Biochemist: Our target is a DUF1353 domain-containing protein from Rhodospirillales, possibly only one domain of it. Its sequence is: MFLPSSAFRNVAFETPLRIERAIEAVRRDGARVEAILLAPYRVSFDWRNSRWSLTVPAGFKAAPSVPPALHGIVPFWGALFEASICHDYAYWTRCFDTDDSKGGRSHADALLASLMRSGGADFADTAEVYTAVNAFGGSHYFVNAYQPKNGLKLESGK
The binder is an 82-residue minibinder, and the starting sequence is: NKDDKKDEKELKKLFKKGLDFFIEVTEEASKQNSPEETKEIAVNAFLVIMARLVKKFGEKHPKLVGKPYLTLLEALLKVLKN

Modelled complex:
Amino acid sequence: MFLPSSAFRNVAFETPLRIERAIEAVRRDGARVEAILLAPYRVSFDWRNSRWSLTVPAGFKAAPSVPPALHGIVPFWGALFEASICHDYAYWTRCFDTDDSKGGRSHADALLASLMRSGGADFADTAEVYTAVNAFGGSHYFVNAYQPKNGLKLESGK
Amino acid sequence: NKDDKKDEKELKKLFKKGLDFFIEVTEEASKQNSPEETKEIAVNAFLVIMARLVKKFGEKHPKLVGKPYLTLLEALLKVLKN
Repeated sequence: MFLPSSAFRNVAFETPLRIERAIEAVRRDGARVEAILLAPYRVSFDWRNSRWSLTVPAGFKAAPSVPPALHGIVPFWGALFEASICHDYAYWTRCFDTDDSKGGRSHADALLASLMRSGGADFADTAEVYTAVNAFGGSHYFVNAYQPKNGLKLESGK
Repeated sequence: NKDDKKDEKELKKLFKKGLDFFIEVTEEASKQNSPEETKEIAVNAFLVIMARLVKKFGEKHPKLVGKPYLTLLEALLKVLKN
């Protein structure tokens, strides 16, 4: 599938992203930390006929990475970086795993694409990033620490 | 002319990056995903790369896009045969 059309709609960026740049920090899963959140970062969206929010907590050590093949093609700083904070958190917590037995990673990748588009990334940049995380993300998702309590919350609807 | 040669150089640079992306993505996909998922990822990579080339060069330089298309299609077909 080229992009998961309409999986996450009506994105609202509820808070600014407030971060401190990390210097040579490594997370316990071996990932190189790029940023530490100074305040909660909250986004909201429509998903499966309900309104949801995802809150990445203050103190989260974010380690988004861009595959080498995307260097020089897709700008990292901006919409990709901001969306990747939520993506990294969704991978770290497996917050979407409560939906079905194999859907959690797929939902996190789709959210990344929706957040990028809503944040101003064009279709081609978004599609390339989505393709890359589909290809590379499995080793990060299946070995990251699981946290059953997470920032994904139903706000309204069924 | 000078503008055409500049555009051809830029096209070759963008295509090289696109081909590198295709190879890296399909190789990694085959390590982490089913054969069917790998084929879906490869098709998606092919479409994104070609869409970017056609958008940028297709109207002014349609003949320059043909060789990149055939090269990338051959690479895709090798993936689809697995």
What does the site look like?

Structural biologist: It is mostly helical. On the target, A69 and L70 sit in one helical stretch and F123 to S139 supply most of the rest, with F2, I73 and D122 in loops nearby. Much of this surface is small or greasy, such as A127, A135 and F136, but D125 and E128 add negative charge. The binder lays two helices on it. Every structure and every outcome we discuss is a model's computation; no assay stands behind any of them.

Biochemist: The first design carries L47N+A51V, both in the binder's second helix. What happens?

Structural biologist: Predicted affinity rises, so both substitutions are carried forward. In the starting design, L47 packs against the target's F2, while A51 has no steady contact. Afterwards N47 packs on M1 instead, and V51 only grazes M1. Nearby, N44 gains packing on T131 but loses its hydrogen bond to the backbone of F2, and V48 lets go of F2. These contacts don't explain the gain, and the two substitutions aren't separated.

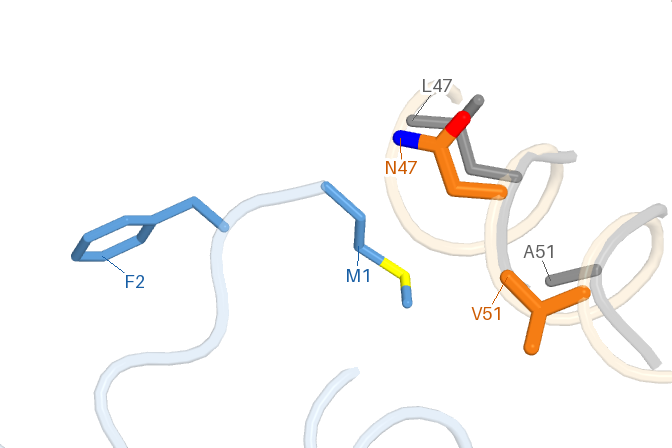
Close-up of L47N+A51V, with the old side chains in gray, the new ones in orange and the target's M1 and F2 in blue. Each close-up shows one of several predicted models, with close polar atoms joined by dashes; the text counts only contacts that most of the models share.

Biochemist: From that lead, the next design takes E24Y+Q32L, both in the first helix. How does it compare?

Structural biologist: The predicted effect is negative, and the current lead stays. E24 hydrogen-bonds to the backbone of the target's A69; Y24 gives that up and packs on P68, A69 and F136. Q32 hydrogen-bonds to the backbone of F136, G138 and S139, whereas L32 keeps only packing on F136. A likely reason is lost polar contact, since leucine's side chain cannot hydrogen-bond, though the pair leaves the blame shared.

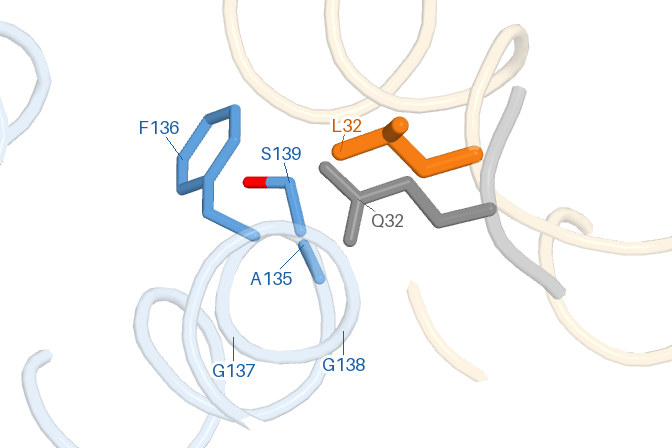
Close-up of the Q32L substitution beside the target's A135, F136, G137, G138 and S139.

Biochemist: Now A29I alone, also in the first helix. Does the extra bulk matter?

Structural biologist: It is expected to reduce affinity severely. In the current lead, A29 packs on the target's A135, one small residue against another. With I29, the model finds no docking it trusts, so there are no new contacts to read. The inference is that a bulky, branched side chain has too little room here. The lead keeps A29.

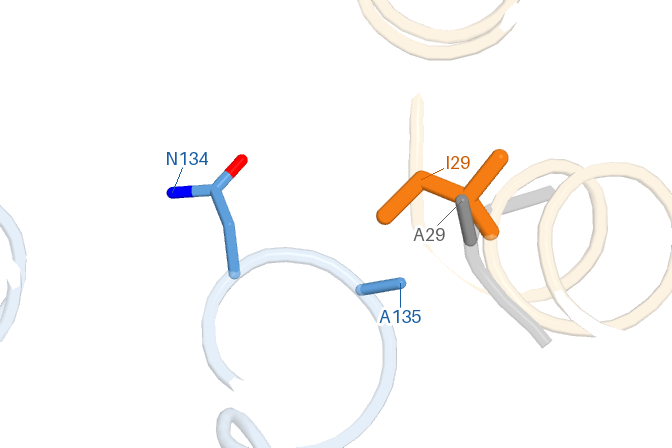
Close-up of A29I beside the target's N134 and A135.

Biochemist: Back to position 32, this time with Q32N by itself. It keeps the amide but shortens the side chain. What is the outcome?

Structural biologist: Predicted affinity stays about level, so the lead is unchanged. Q32 reaches the backbone of the target's F136, G138 and S139 and packs on F136 and G138. N32 keeps only the packing on G138, probably because it is shorter. Losing those hydrogen bonds costs little in the prediction, so they may matter less than they appear to.

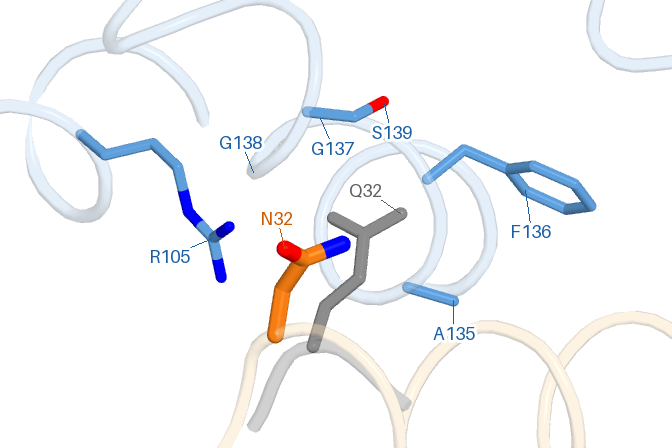
Close-up of Q32N beside the target's R105, A135, F136, G137, G138 and S139.

Biochemist: The next design pairs E28L in the first helix with I41Q in the second. One residue becomes greasier, the other more polar. And the result?

Structural biologist: Predicted affinity falls sharply, and neither substitution is kept. In the lead, E28 packs on the target's A135 and F136, and I41 packs on N134 and A135. The variant has no reliable modelled interface. Putting a polar glutamine where isoleucine meets A135 is a plausible cause, but the design can't separate it from E28L.

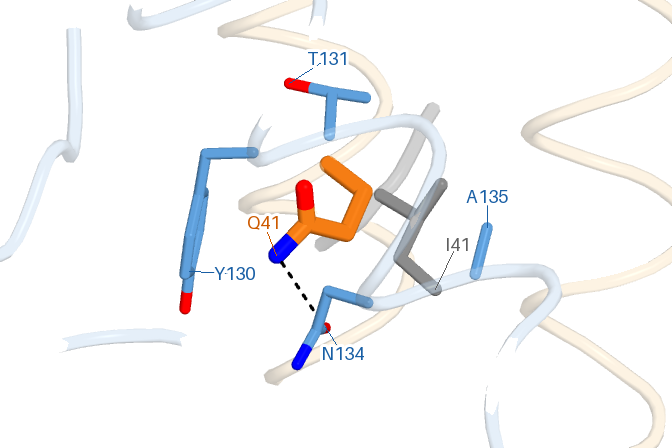
Close-up of I41Q beside the target's Y130, T131, N134 and A135.

Biochemist: What about N44L alone, in the second helix? The two side chains are similar in size.

Structural biologist: The predicted effect is strongly negative. N44 packs on the target's T131 in the current lead, and L44 leaves the model without a dependable binding pose. Since size barely changes, the loss of polarity is the likelier reason. This substitution is tested by itself, so the drop belongs to it, and the lead keeps N44.

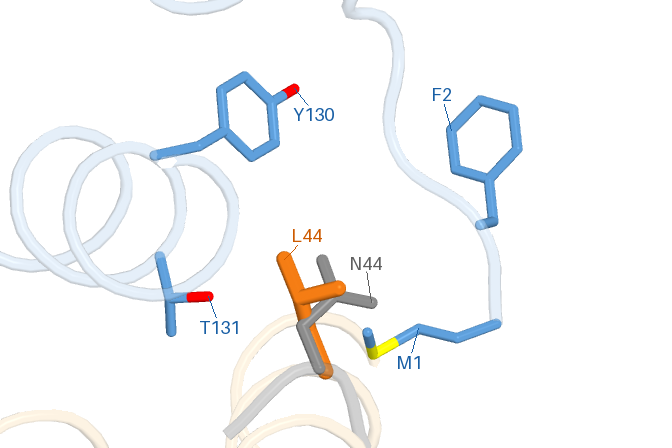
Close-up of N44L beside the target's M1, F2, Y130 and T131.

Biochemist: Then E28Y+Q32R, two larger side chains in the first helix. Where does that land?

Structural biologist: Far below the current lead in predicted affinity, so the lead holds. E28 starts out packed on the target's A135 and F136, while Q32 bonds to the backbone of F136, G138 and S139. The model can't place the variant with confidence. Added bulk is a reasonable suspicion, but the contacts don't show which substitution does the damage.

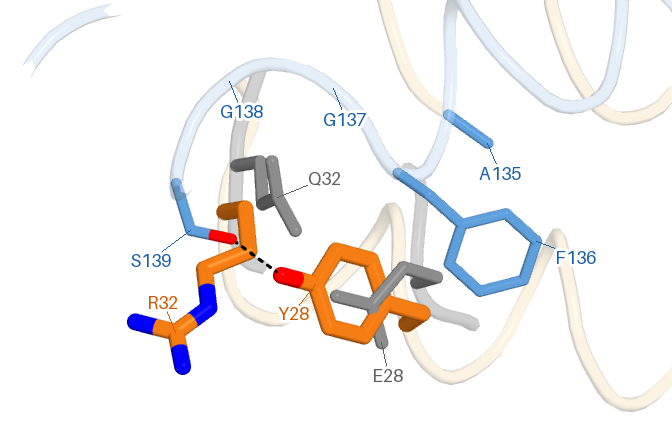
Close-up of E28Y+Q32R beside the target's A135, F136, G137, G138 and S139.

Biochemist: The next design is E28N+A29K, neighbors in the first helix. Is this pair any different?

Structural biologist: It comes out about even with the lead in predicted affinity, and the lead stays. Both residues lose their steady contacts: E28 had packed on the target's A135 and F136, and A29 on A135. Q32 also loses its hydrogen bonds to the backbone of F136 and G138. In exchange, the binder's K31 packs on A135 and F136, and N33 hydrogen-bonds to the backbone of A135. Those gains may offset the losses, and a long, flexible lysine can probably turn away where isoleucine could not.

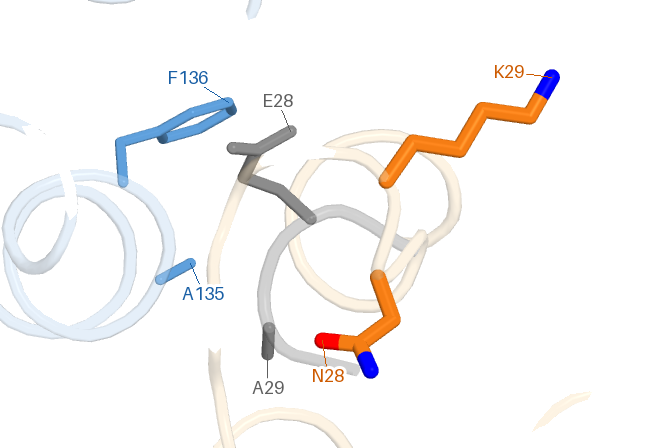
Close-up of E28N+A29K beside the target's A135 and F136.

Biochemist: Now F21L in the first helix with V48I in the second. Both stay hydrophobic. Is that enough?

Structural biologist: Not according to the model: predicted affinity drops steeply, and both are discarded. F21 packs on the target's A69, L70, E128 and T131, and V48 on A124, A127 and E128. No trustworthy interface remains in the variant. Leucine lacks the broad aromatic ring that spans those four residues, which may be the cause, but V48I changes the fit as well.

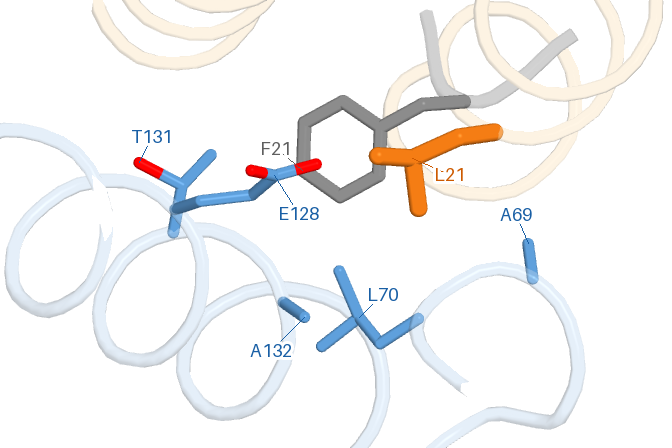
Close-up of F21L beside the target's A69, L70, E128, T131 and A132.

Biochemist: The second helix again, with I41A+N44D. How does that pair do?

Structural biologist: It is expected to reduce affinity greatly, so the lead is untouched. I41 packs on the target's N134 and A135, and N44 packs on T131. The variant yields no pose the model stands behind. Alanine removes most of isoleucine's greasy bulk, a likely weakness, while aspartate adds a negative charge; the two effects can't be told apart.

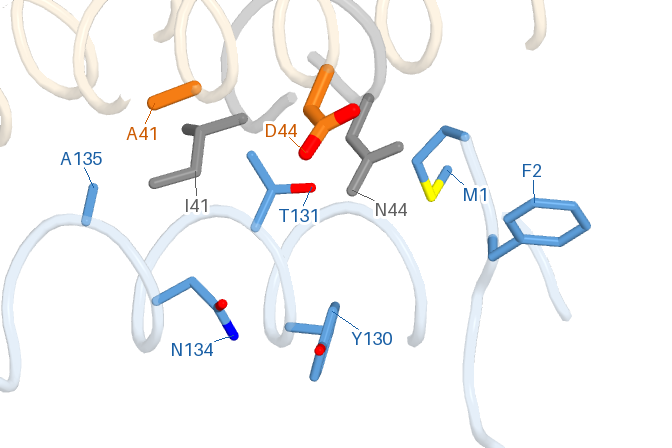
Close-up of I41A+N44D beside the target's M1, F2, Y130, T131, N134 and A135.

Biochemist: A45T+V51W adds size at two second-helix positions, one of them the valine carried forward earlier. What does the prediction say?

Structural biologist: The predicted effect is heavily negative, and V51 stays. In the lead, A45 makes only slight contact with the target's T131, and V51 with M1. The variant's interface is left unresolved. Tryptophan is far larger than valine, so crowding is a fair guess, though A45T may contribute.

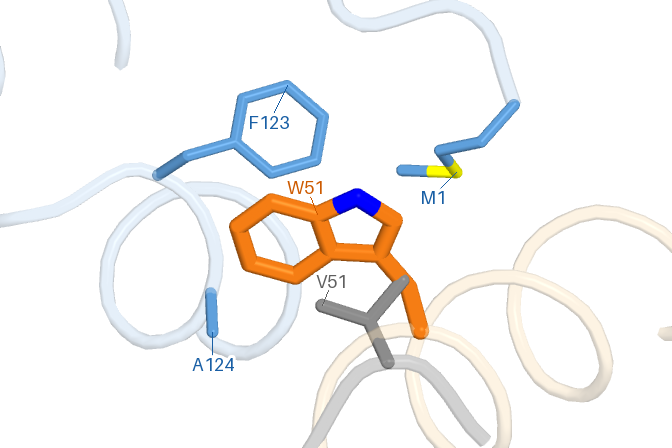
Close-up of V51W beside the target's M1, F123 and A124.

Biochemist: Next is E28D in the first helix with N47R in the second. E28D at least preserves the charge. Does the design hold up?

Structural biologist: No, predicted affinity falls by a wide margin, and the lead keeps E28 and N47. E28 packs on the target's A135 and F136, and N47 on M1. No confident interface is modelled for the variant. The old contacts don't explain so large a drop, and nothing here separates the shorter acid from the bulky, positive arginine.

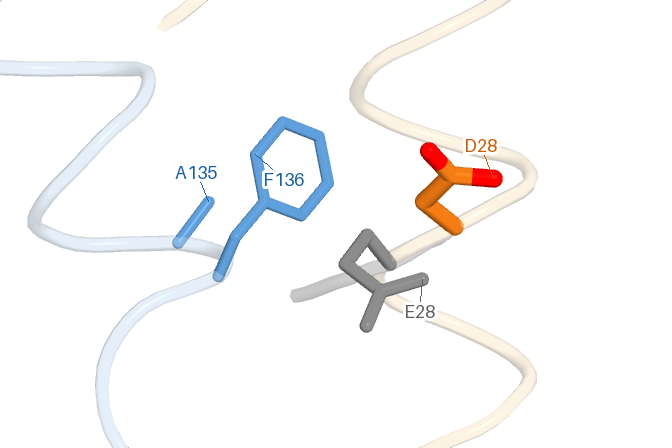
Close-up of E28D beside the target's A135 and F136.

Biochemist: Now E24V in the first helix with V48A in the second. One loses its charge, the other some bulk. What follows?

Structural biologist: Predicted affinity rises, and both join the current lead. E24 gives up its hydrogen bond to the backbone of the target's A69, while V24 packs on A69 and F136. A48 still packs on A127 and E128 but drops A124. Elsewhere, N44 loses its packing on T131, and R52 its hydrogen bond to the backbone of A124. A compact, greasy valine probably suits A69 and F136, but the gain belongs to the pair.

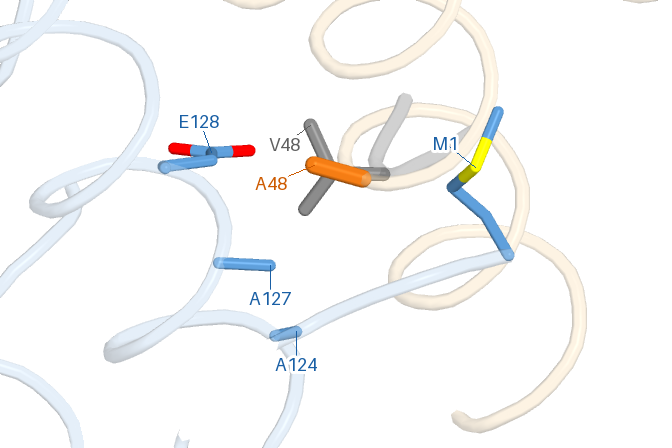
Close-up of V48A beside the target's M1, A124, A127 and E128.

Biochemist: With that lead, Q32E+A45H comes next. Glutamate is nearly the same size as glutamine. Does it substitute well?

Structural biologist: The pair is expected to reduce affinity drastically, so it goes no further. Q32 bonds to the backbone of the target's F136, G138 and S139 and packs on F136; A45 lightly touches T131. The model offers no firm pose for the variant. The new negative charge at 32 is one possible cause and histidine's bulk at 45 another.

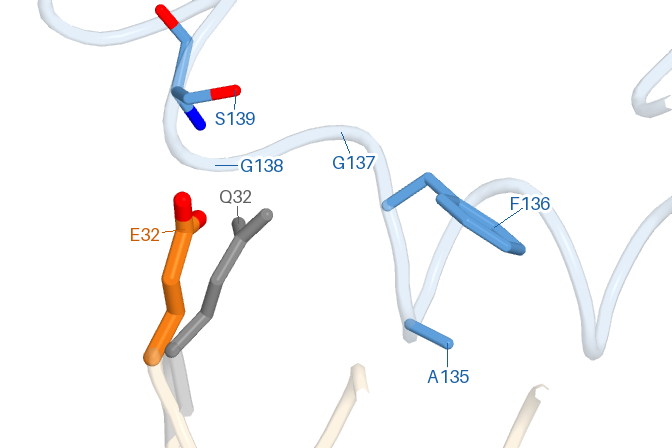
Close-up of Q32E laid onto the earlier design's pose, beside the target's A135, F136, G137, G138 and S139.

Biochemist: And V25P in the first helix with V43K in the second?

Structural biologist: Predicted affinity collapses, and the lead stays as it is. V25 has only light contact with the target's T131, A132, A135 and F136, and V43 with M1, so lost contacts alone don't account for it. Proline tends to break or kink helices, which probably disturbs the binder itself. V43K isn't tested separately.

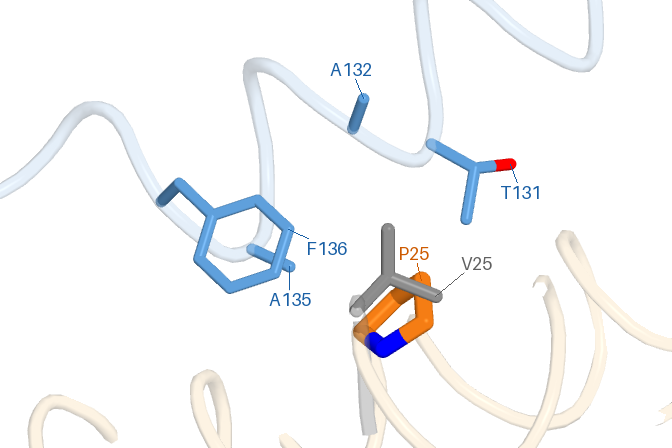
Close-up of V25P beside the target's T131, A132, A135 and F136.

Biochemist: Consider K17R alone, near the start of the first helix. The charge stays positive. Does anything change?

Structural biologist: Yes, the predicted effect is positive, and R17 enters the lead. K17 packs on the target's I73. R17 keeps that packing and adds a salt bridge with E128. Pairing opposite charges is the likely reason, and here the gain belongs to one substitution.

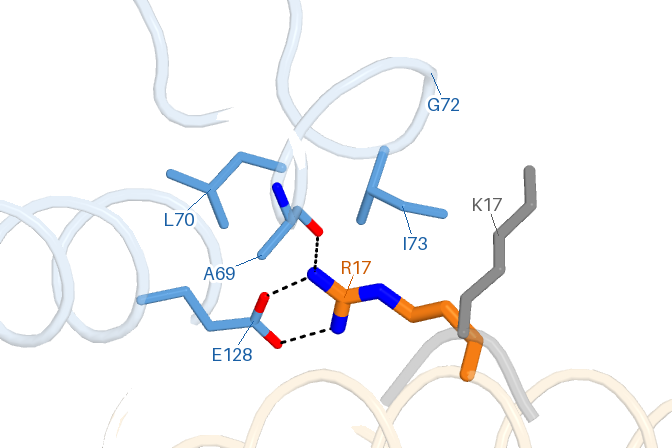
Close-up of K17R beside the target's A69, L70, G72, I73 and E128.

Biochemist: So which design is the overall best?

Structural biologist: This last lead, carrying K17R+E24V+L47N+V48A+A51V. Its predicted affinity is far above the starting design's, and its modelled interface is confident. Its sequence is: NKDDKKDEKELKKLFKRGLDFFIVVTEEASKQNSPEETKEIAVNAFNAIMVRLVKKFGEKHPKLVGKPYLTLLEALLKVLKN

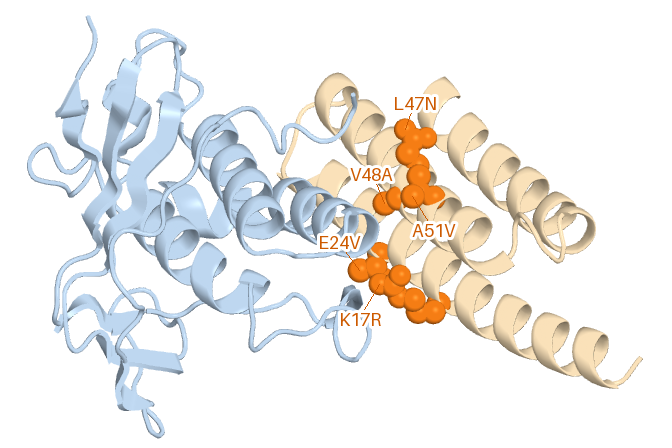
The whole final complex, with the target in pale blue, the binder in pale orange and the side chains that differ from the start as orange spheres.

Biochemist: What does this target want from a binder?

Structural biologist: The predictions favor a greasy, closely fitted core with charge at its edge. In the first helix, F21 covers A69, L70, E128 and T131, and an aromatic looks preferable there, though F21L is tested only alongside V48I. Position 24 does well with a compact valine, in a paired design. Position 29 favors small alanine: isoleucine alone fails, while lysine is tolerated beside E28N.

Biochemist: And the second helix?

Structural biologist: I41 packs on N134 and A135, and both designs that replace it fare badly, each with a partner substitution. N44 should stay: leucine alone is costly, and aspartate fails in a pair. Small residues seem to suit 45 and 48, and valine suits 51 better than tryptophan, again from paired designs.

Biochemist: Where does polarity belong?

Structural biologist: At 32, a neutral amide is favored; asparagine matches glutamine, while leucine, arginine and glutamate all appear in losing pairs. For charge, R17 meets E128, R52 meets D125 and E128, and K55 meets D122, although 52 and 55 are never varied. What to avoid is proline within the helix, extra bulk against A135 and, more tentatively, changes at E28, where only asparagine, paired with A29K, holds level.